Side-chain substitutions in a nanobody directed at a Rhodococcus AMIN-like domain

The starting design is a 113-residue nanobody (VHH) directed at an AMIN-like domain-containing protein from Rhodococcus, and it has no well-defined position on that target. All structures are predicted, and the effect of each substitution is inferred from computation rather than measured.

Target sequence: MTDIRIGRHEGFDRVVYELGGTGTPGWRVEYVDEAVQDGSGRSIPMSGNGILQVLIDGSAYPFDSGVEGYAGPNPLPGEPGGVVTEVNGALVFEGVTQSFIGVTRPDLPFTVSSLSGPTRVVVDIAR

Starting design: QVQLQESGGGLVQPGGSLRLSCAASGTIDDNVSLGWYRQAPGKERELVASINGDGIAKYAESVEGRFTISRDNVKNTLYLQMNSLKPEDTAMYYCRDFLWRSWGQGTQVTVSS

Folding the sequences together gives this model.
Amino acid sequence: MTDIRIGRHEGFDRVVYELGGTGTPGWRVEYVDEAVQDGSGRSIPMSGNGILQVLIDGSAYPFDSGVEGYAGPNPLPGEPGGVVTEVNGALVFEGVTQSFIGVTRPDLPFTVSSLSGPTRVVVDIAR
Amino acid sequence: QVQLQESGGGLVQPGGSLRLSCAASGTIDDNVSLGWYRQAPGKERELVASINGDGIAKYAESVEGRFTISRDNVKNTLYLQMNSLKPEDTAMYYCRDFLWRSWGQGTQVTVSS
Repeated sequence: MTDIRIGRHEGFDRVVYELGGTGTPGWRVEYVDEAVQDGSGRSIPMSGNGILQVLIDGSAYPFDSGVEGYAGPNPLPGEPGGVVTEVNGALVFEGVTQSFIGVTRPDLPFTVSSLSGPTRVVVDIAR
Repeated sequence: QVQLQESGGGLVQPGGSLRLSCAASGTIDDNVSLGWYRQAPGKERELVASINGDGIAKYAESVEGRFTISRDNVKNTLYLQMNSLKPEDTAMYYCRDFLWRSWGQGTQVTVSS
């Protein structure tokens, strides 16, 4: 993983996970009650009233564990006035990158897509 | 959510072969990596082989050249062909979808003379 970005758009906030390498990413995004870090089992405090767990396959070598998947700011703060409060993590465990998105309200609708050139996983959270 | 179940383990002599199977209860996402792990008594669980959505396989150094991972997305099945088995391959073997975080019961492989 080479970059994580947060942006405000008309009607939604967008979180972009930019991946290194090639191939089609696998992903799983879902609301969770608690941000539990892979491997350690530690609970990560998150701002806001909802937490999306983002899991990305293909963003690291399958034999990696316990490494940071992203060297930029952590947590990455959301835009003022947006629904994304922060992005926390990209910790790699057993070849899967784990990230958490804090949101202002629980159960905000979201969509997930992927793009090429470079490979990206995009999470849009409705405002 | 996909549930996975391992089979094909057993007792085999050194130099023998076994083929492990991992059946899925639903459709496996073609883009998700799948893997085989093993855990020997008193040791940590280790990744043995993986195969990504493009069919590219990677192996632990200790098994490369002897084990072959493959997937059949039509049958929703993951396989591990294990050849030239050694006593050090004795372990409980588990399959895993890398995005789901549960473990099955595993299948025991025992290599002894």

Residues are numbered sequentially along each chain, not by an antibody scheme. Every substitution is in the binder, and each trial is built on and compared with the baseline, the best design up to that point.

1. F98H/L99I places a more polar ring and a β-branched side chain in CDR3, where neither original residue has assignable contacts. The pair is predicted to impair binding, and the starting design remains the baseline. The variant also lacks a settled position, leaving no structural explanation.

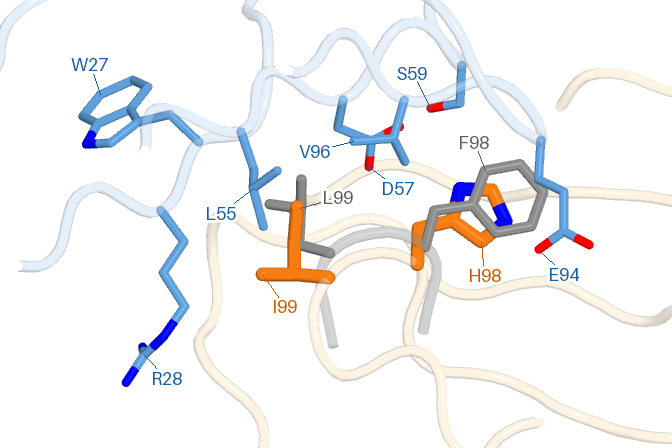
F98H/L99I near target R28, L55 and V96, with old side chains gray, new ones orange and target residues blue. Only one of the repeated predictions is pictured each time, with dashes for its possible hydrogen bonds; only those that persist from model to model count as bonds in the text.

2. S33Y/S50F replaces serines in CDR1 and CDR2, both without known partners, with large aromatics. This is predicted to impair binding and is not kept. Neither design is placed reliably enough to show why.

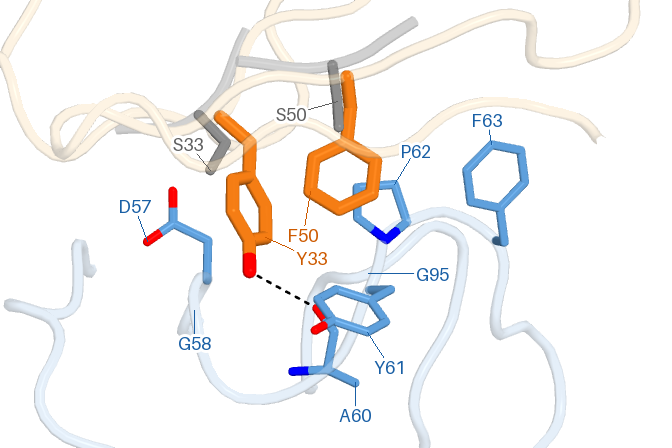
S33Y/S50F near target D57, Y61, P62 and F63.

3. S33T/K58E adds a methyl group in CDR1 and reverses a charge in CDR2, again at positions without defined contacts. It is predicted to improve binding and becomes the baseline. The nanobody now has a definite pose: T33 hydrogen-bonds to target D57 through backbone and side chain, while E58 rests against target Y61 and P62. Removing a lysine may suit this aromatic and proline surface, although the two substitutions cannot be separated.

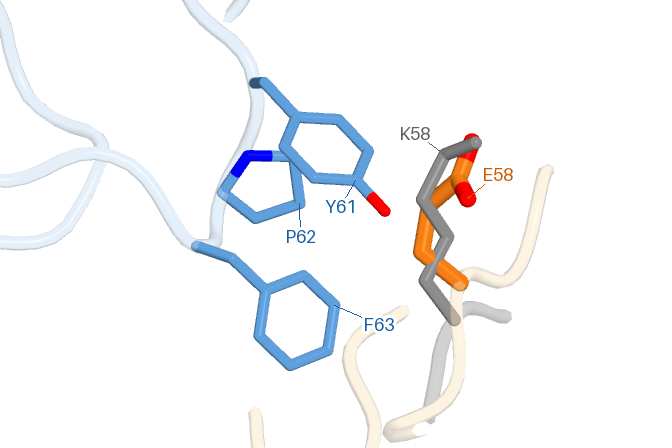
K58E beside target Y61, P62 and F63.

4. D54S/L99Y/W100D alters three interface residues. Binder D54 hydrogen-bonds to target T24, L99 lies across target strand residues G26, W27, L55 and D57, and W100 leans on target R28. The combination is predicted to impair binding and is discarded. Y99 hydrogen-bonds to target G26, W27 and D57, but S54 and D100 only graze their partners. The nanobody shifts, bringing N31 onto target W27 while S50 and E58 leave target P62 and T33 loses its backbone bond to target D57. These losses may outweigh the new bonds.

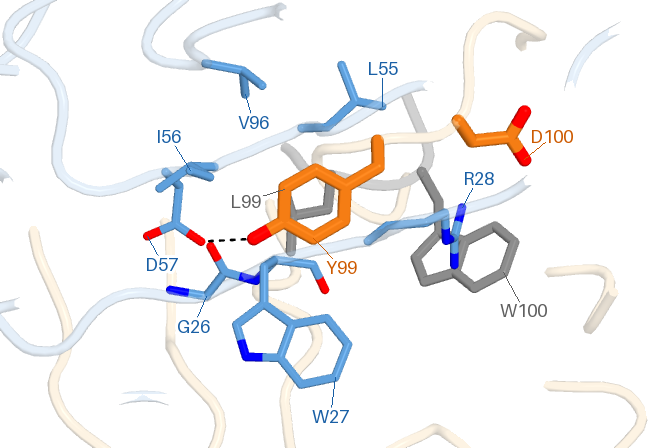
L99Y/W100D among target G26, W27, R28, L55 and D57.

5. In Y59L/F98Y, the original tyrosine only brushes target F63, whereas the phenylalanine sits against target P62 and V96. The change is predicted to impair binding greatly, and the baseline stands. No reliable pose remains, possibly because the added hydroxyl at position 98 is poorly accommodated between nonpolar side chains.

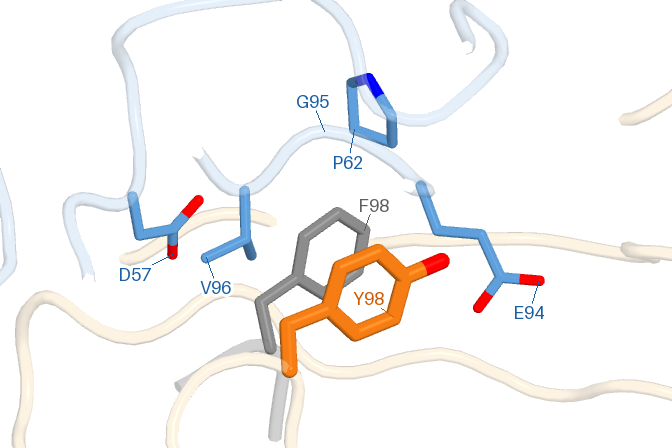
F98Y near target P62, E94 and V96.

6. N31V/S50Q changes the residues lying against target T24 and P62, respectively. A large impairment of binding is predicted, so neither is retained. The variant cannot be placed with confidence; glutamine may be too long for the space beside the proline, or valine may suit the polar threonine less well.

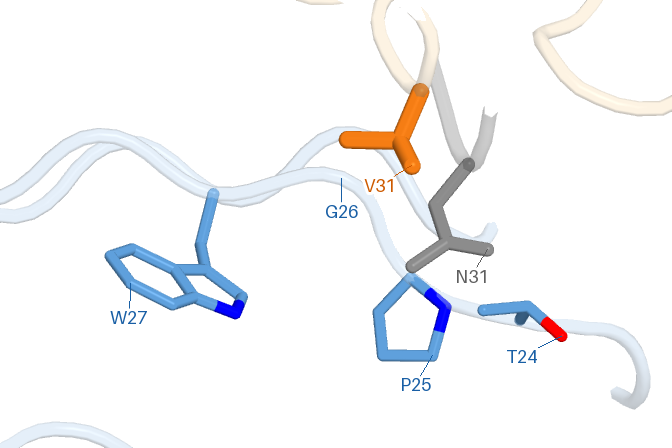
N31V beside target T24, P25, G26 and W27.

7. T33Y/E58T/Y59R replaces the threonine bonded to target D57, the glutamate on target Y61 and P62, and the tyrosine near target F63. The set is predicted to impair binding severely and is rejected. The pose becomes uncertain, perhaps because tyrosine cannot reproduce the close approach of a short hydroxyl side chain to the aspartate.

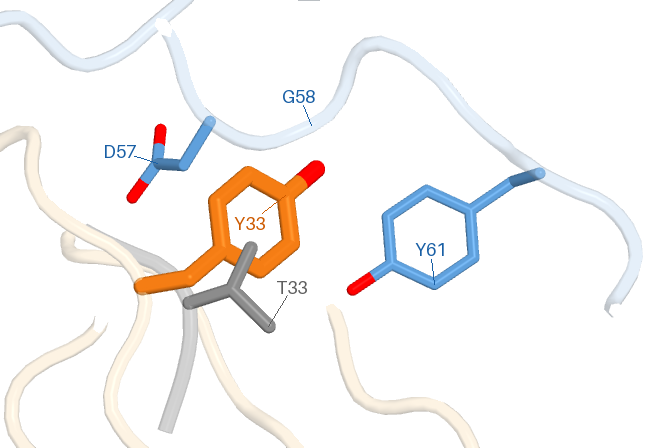
T33Y near target D57, G58 and Y61.

8. T33K/F98Y/L99T acts on the hydrogen bonds to target D57, the contact with target P62 and V96, and the leucine covering the target strands. It is predicted to impair binding markedly, leaving the baseline unchanged. No dependable contacts emerge. Lysine could in principle pair with the aspartate, but its length and the loss of leucine's nonpolar surface may count against the variant.

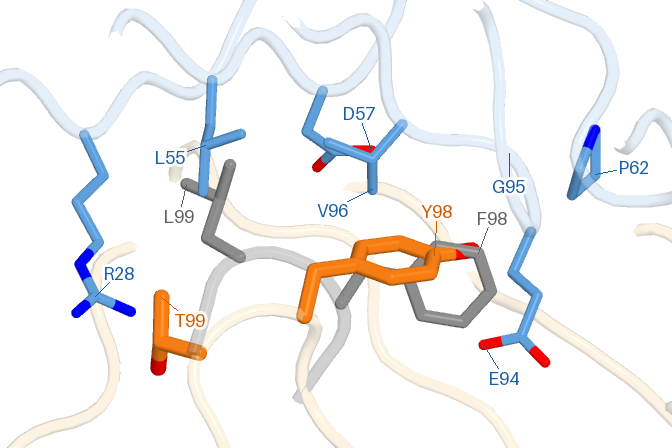
F98Y/L99T superposed on the baseline pose, near target R28, L55, P62 and V96.

9. N31Q/T33N/L99I makes fairly conservative changes to residues contacting target T24, D57 and the strand surface around L55. Together they are predicted to impair binding greatly and are dropped. The nanobody loses its defined placement, suggesting that shape matters as well as polarity: isoleucine, for example, branches nearer the backbone than leucine.

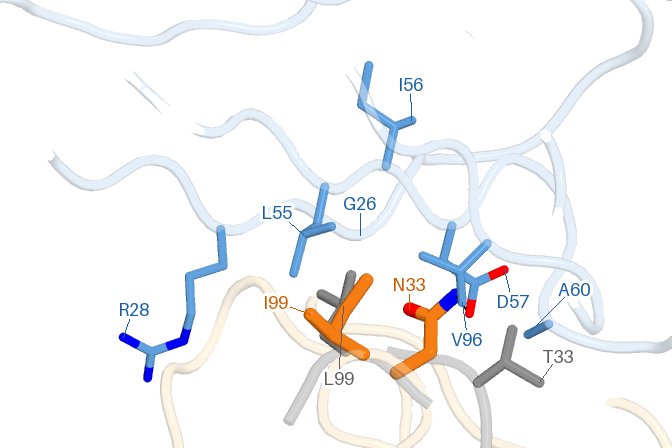
T33N/L99I near target R28, L55, D57 and V96.

10. T33E/E58I puts an acid in place of the threonine bonded to target D57, and a hydrocarbon in place of the glutamate on target Y61 and P62. The prediction is a large impairment of binding, and the baseline holds. The pose is unresolved, with repulsion between binder E33 and target D57 a plausible contributor.

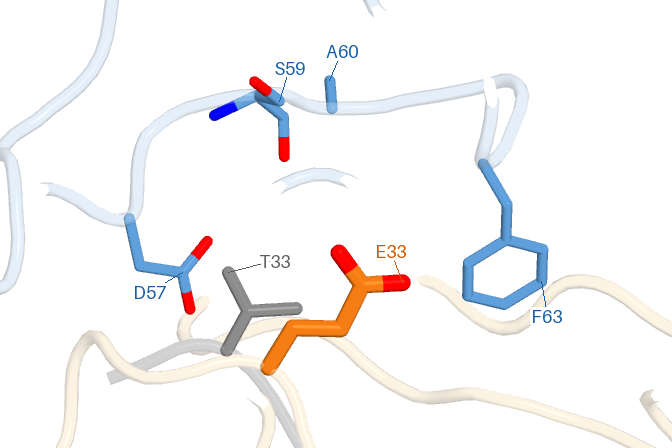
T33E near target D57, S59 and F63.

11. T33S/L34M/D54E shrinks the partner of target D57, changes a leucine with no consistent target contact, and lengthens the partner of target T24. This is predicted to impair binding and is not carried forward. No contacts can be assigned. The longer acid may misalign the bonds to target T24, or methionine may disturb the nanobody's own packing.

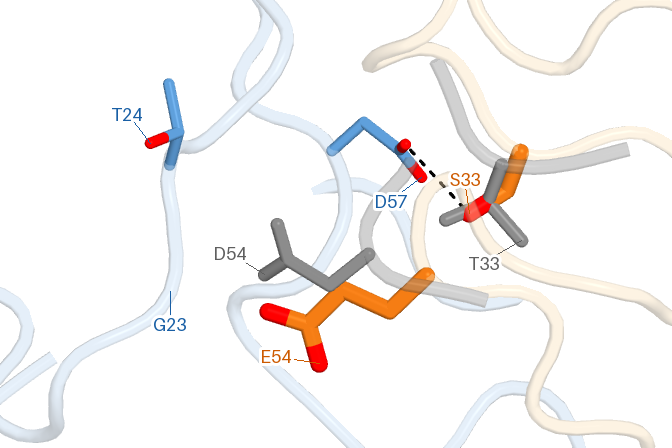
T33S/D54E with target G23, T24 and D57.

12. D54F/F98Y replaces the aspartate bonded to both backbone and side chain of target T24, and the ring on target P62 and V96. The pair is predicted to impair binding severely and is set aside. No clear pose results. Phenylalanine cannot supply the aspartate's hydrogen bonds, which may compound any cost of Y98.

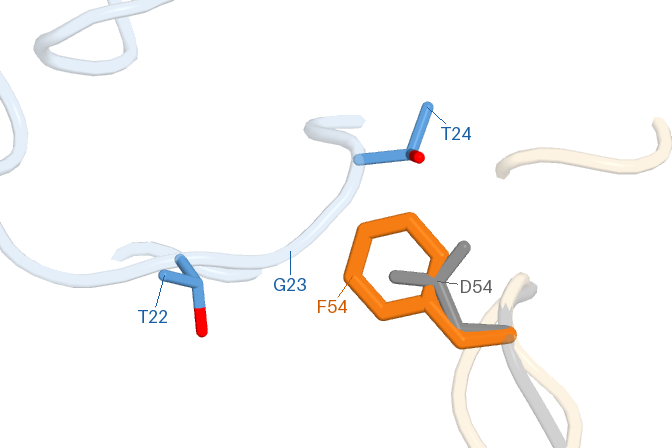
D54F superposed on the baseline pose, beside target T22, G23 and T24.

13. D54K/W100E reverses the charge next to target T24 and exchanges the tryptophan on target R28 for an acid. Binding is predicted to be greatly impaired, so the baseline is kept. With the placement uncertain, there is no evidence that E100 pairs with the arginine. Losing the aspartate's hydrogen-bond acceptors may be part of the cause.

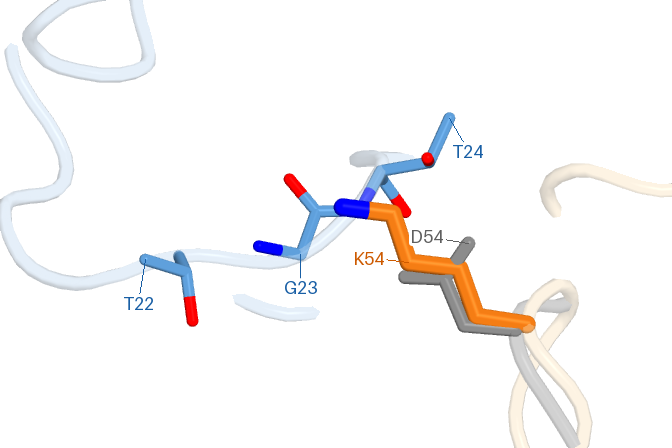
D54K superposed on the baseline pose, beside target T22, G23 and T24.

14. R96A/F98Y removes an arginine that forms a salt bridge with target E94 and bonds to its backbone, and modifies the ring on target P62 and V96. It is predicted to impair binding sharply and is discarded. The variant has no settled orientation, which could reflect the missing arginine, the added hydroxyl or both.

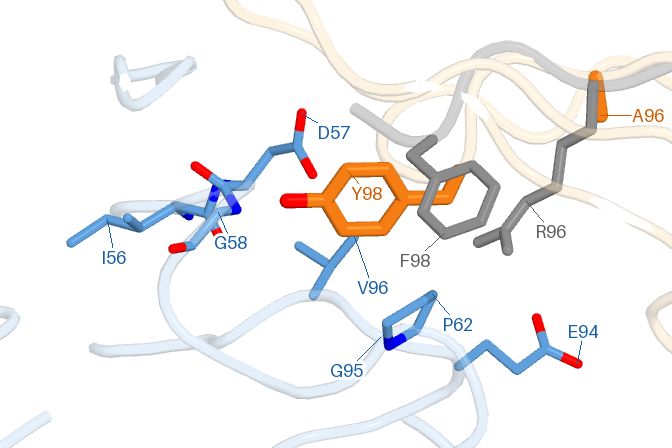
R96A/F98Y superposed on the baseline pose, near target P62, E94 and V96.

15. S50N/R96Q/F98Y changes the serine on target P62, the arginine paired with target E94 and the phenylalanine on target P62 and V96. A large impairment of binding is predicted, and none is kept. The pose is again undefined. Every variant containing F98Y has fared much worse than its baseline, which casts suspicion on tyrosine here without isolating it.

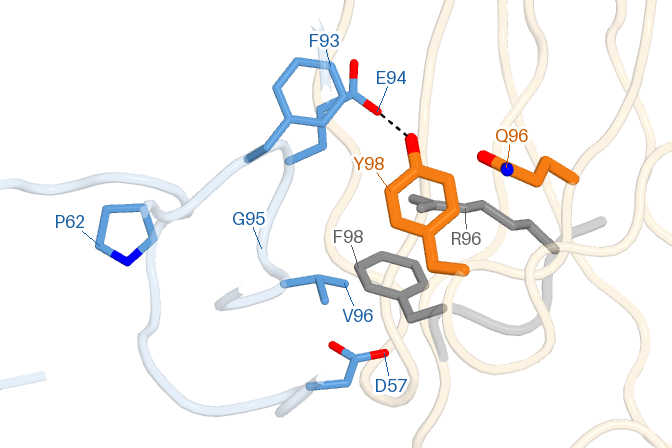
R96Q/F98Y near target P62, F93, E94 and V96.

16. V32R/F98V/W100D replaces a valine that scarcely reaches target D57, the phenylalanine on target P62 and V96, and the tryptophan on target R28. The set is predicted to improve binding and becomes the baseline. R32 hydrogen-bonds to the backbone of target W27, V98 retains contact with target V96, and D100 forms a salt bridge with target R28. Binder L47 gains a backbone bond to target E94, although R96 loses its salt bridge there and S50 leaves target P62. A smaller nonpolar residue at 98 may let the surfaces settle differently. Since W100D forms no salt bridge in trial 4, its value probably depends on its neighbours.

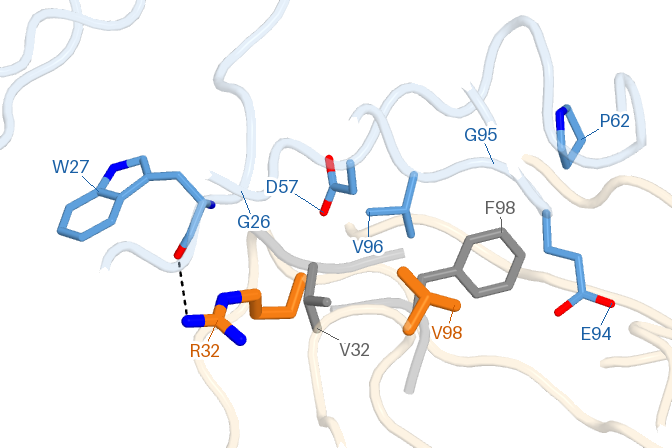
V32R/F98V among target W27, D57, P62 and V96.

17. E58V/V98W/L99R alters the glutamate now on target P62 and F63, the valine on target V96, and the leucine spanning the target strands. It is predicted to impair binding greatly, and the trial 16 design remains the baseline. No trustworthy pose survives. Burying a charge in leucine's place is probably costly, and tryptophan may crowd the adjacent site.

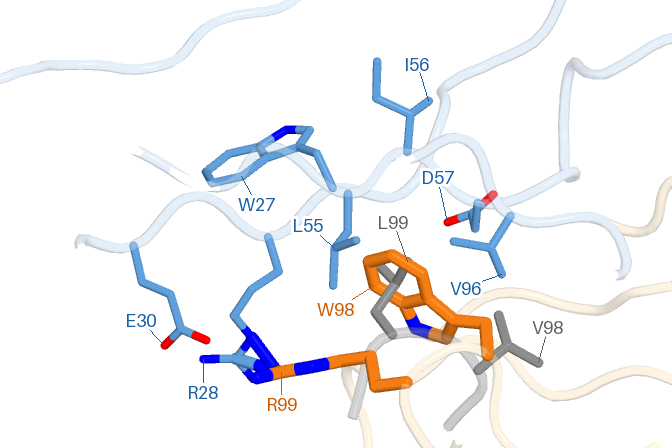
V98W/L99R near target W27, R28, L55 and V96.

18. D30G/T33S removes a CDR1 acid with no persistent target contact and trims the threonine that lies against target D57, now bonding to it only through the backbone. The pair is predicted to improve binding greatly and becomes the baseline. S33 bonds to target D57 through both backbone and side chain, S50 returns to target P62, and E58 gains packing and a hydrogen bond with target Y61. G30 makes no steady contact, but may relax the loop or reduce repulsion from an acidic target. T33S also appears in the unfavorable trial 11, so serine alone cannot be credited.

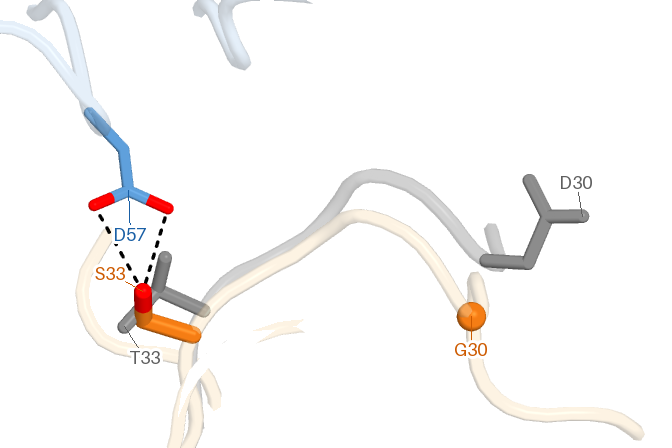
D30G/T33S with target D57.

19. Y59I/V98T changes the tyrosine at the edge of target F63 and the valine against target D57 and V96. This is predicted to impair binding severely and is not retained. The placement becomes unreliable. Threonine may bring unwanted polarity to the valine's site, or Y59, whose replacement also accompanies large losses in trials 5 and 7, may support the nanobody's structure.

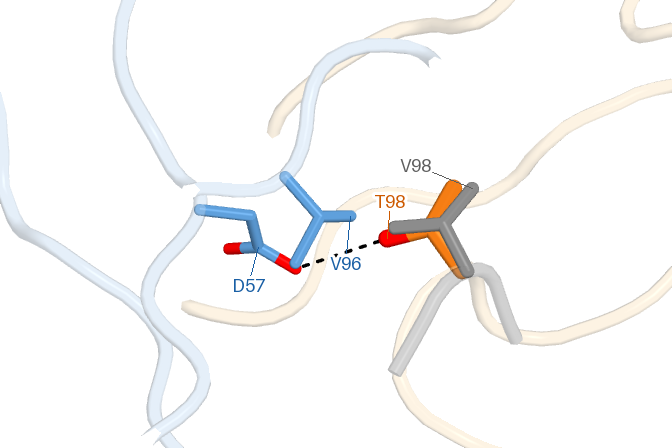
V98T beside target D57 and V96.

The best design overall is that of trial 18, which carries D30G/V32R/K58E/F98V/W100D, position 33 having returned to serine. It is predicted to bind far better than the starting design, and its interface is modelled with moderate confidence.

Final design: QVQLQESGGGLVQPGGSLRLSCAASGTIDGNRSLGWYRQAPGKERELVASINGDGIAEYAESVEGRFTISRDNVKNTLYLQMNSLKPEDTAMYYCRDVLDRSWGQGTQVTVSS

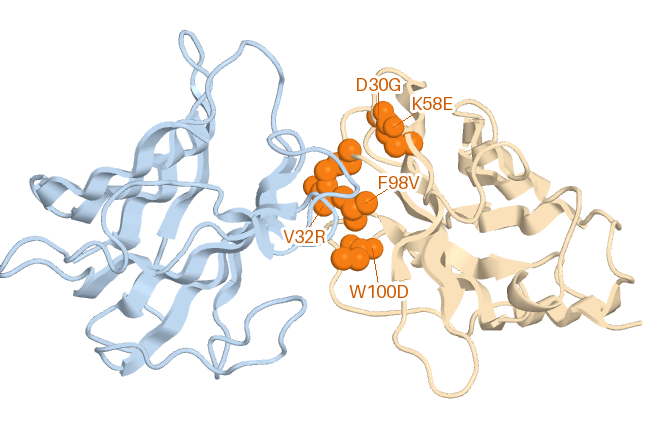
The final complex, with the target pale blue, the binder pale orange and side chains that differ from the start as orange spheres.

The predictions favor a compact nonpolar centre on the target's strands, with binder L99 covering target G26, W27, R28, L55, D57 and V96, and binder V98 alongside it. Polar partners surround this centre: a small hydroxyl side chain at position 33 for target D57, an aspartate at 100 for target R28, and an arginine at 101 for target D38. The target loop from Y61 to F63 is met by binder L47, the small S50 and A60, and a hydrogen-bonding glutamate at 58, while the backbone of L47 bonds to target E94. Binder G30 and R32 accompany predicted gains but are not among the final contacts.

The predictions disfavor bulky or charged residues at 33, larger residues at 50, polar residues or tryptophan at 98, and every tested replacement of L99. They also favor keeping binder D54 and Y59, although the final contacts do not explain why. Because every trial combines substitutions, these preferences are inferences from combinations and may depend on the surrounding sequence.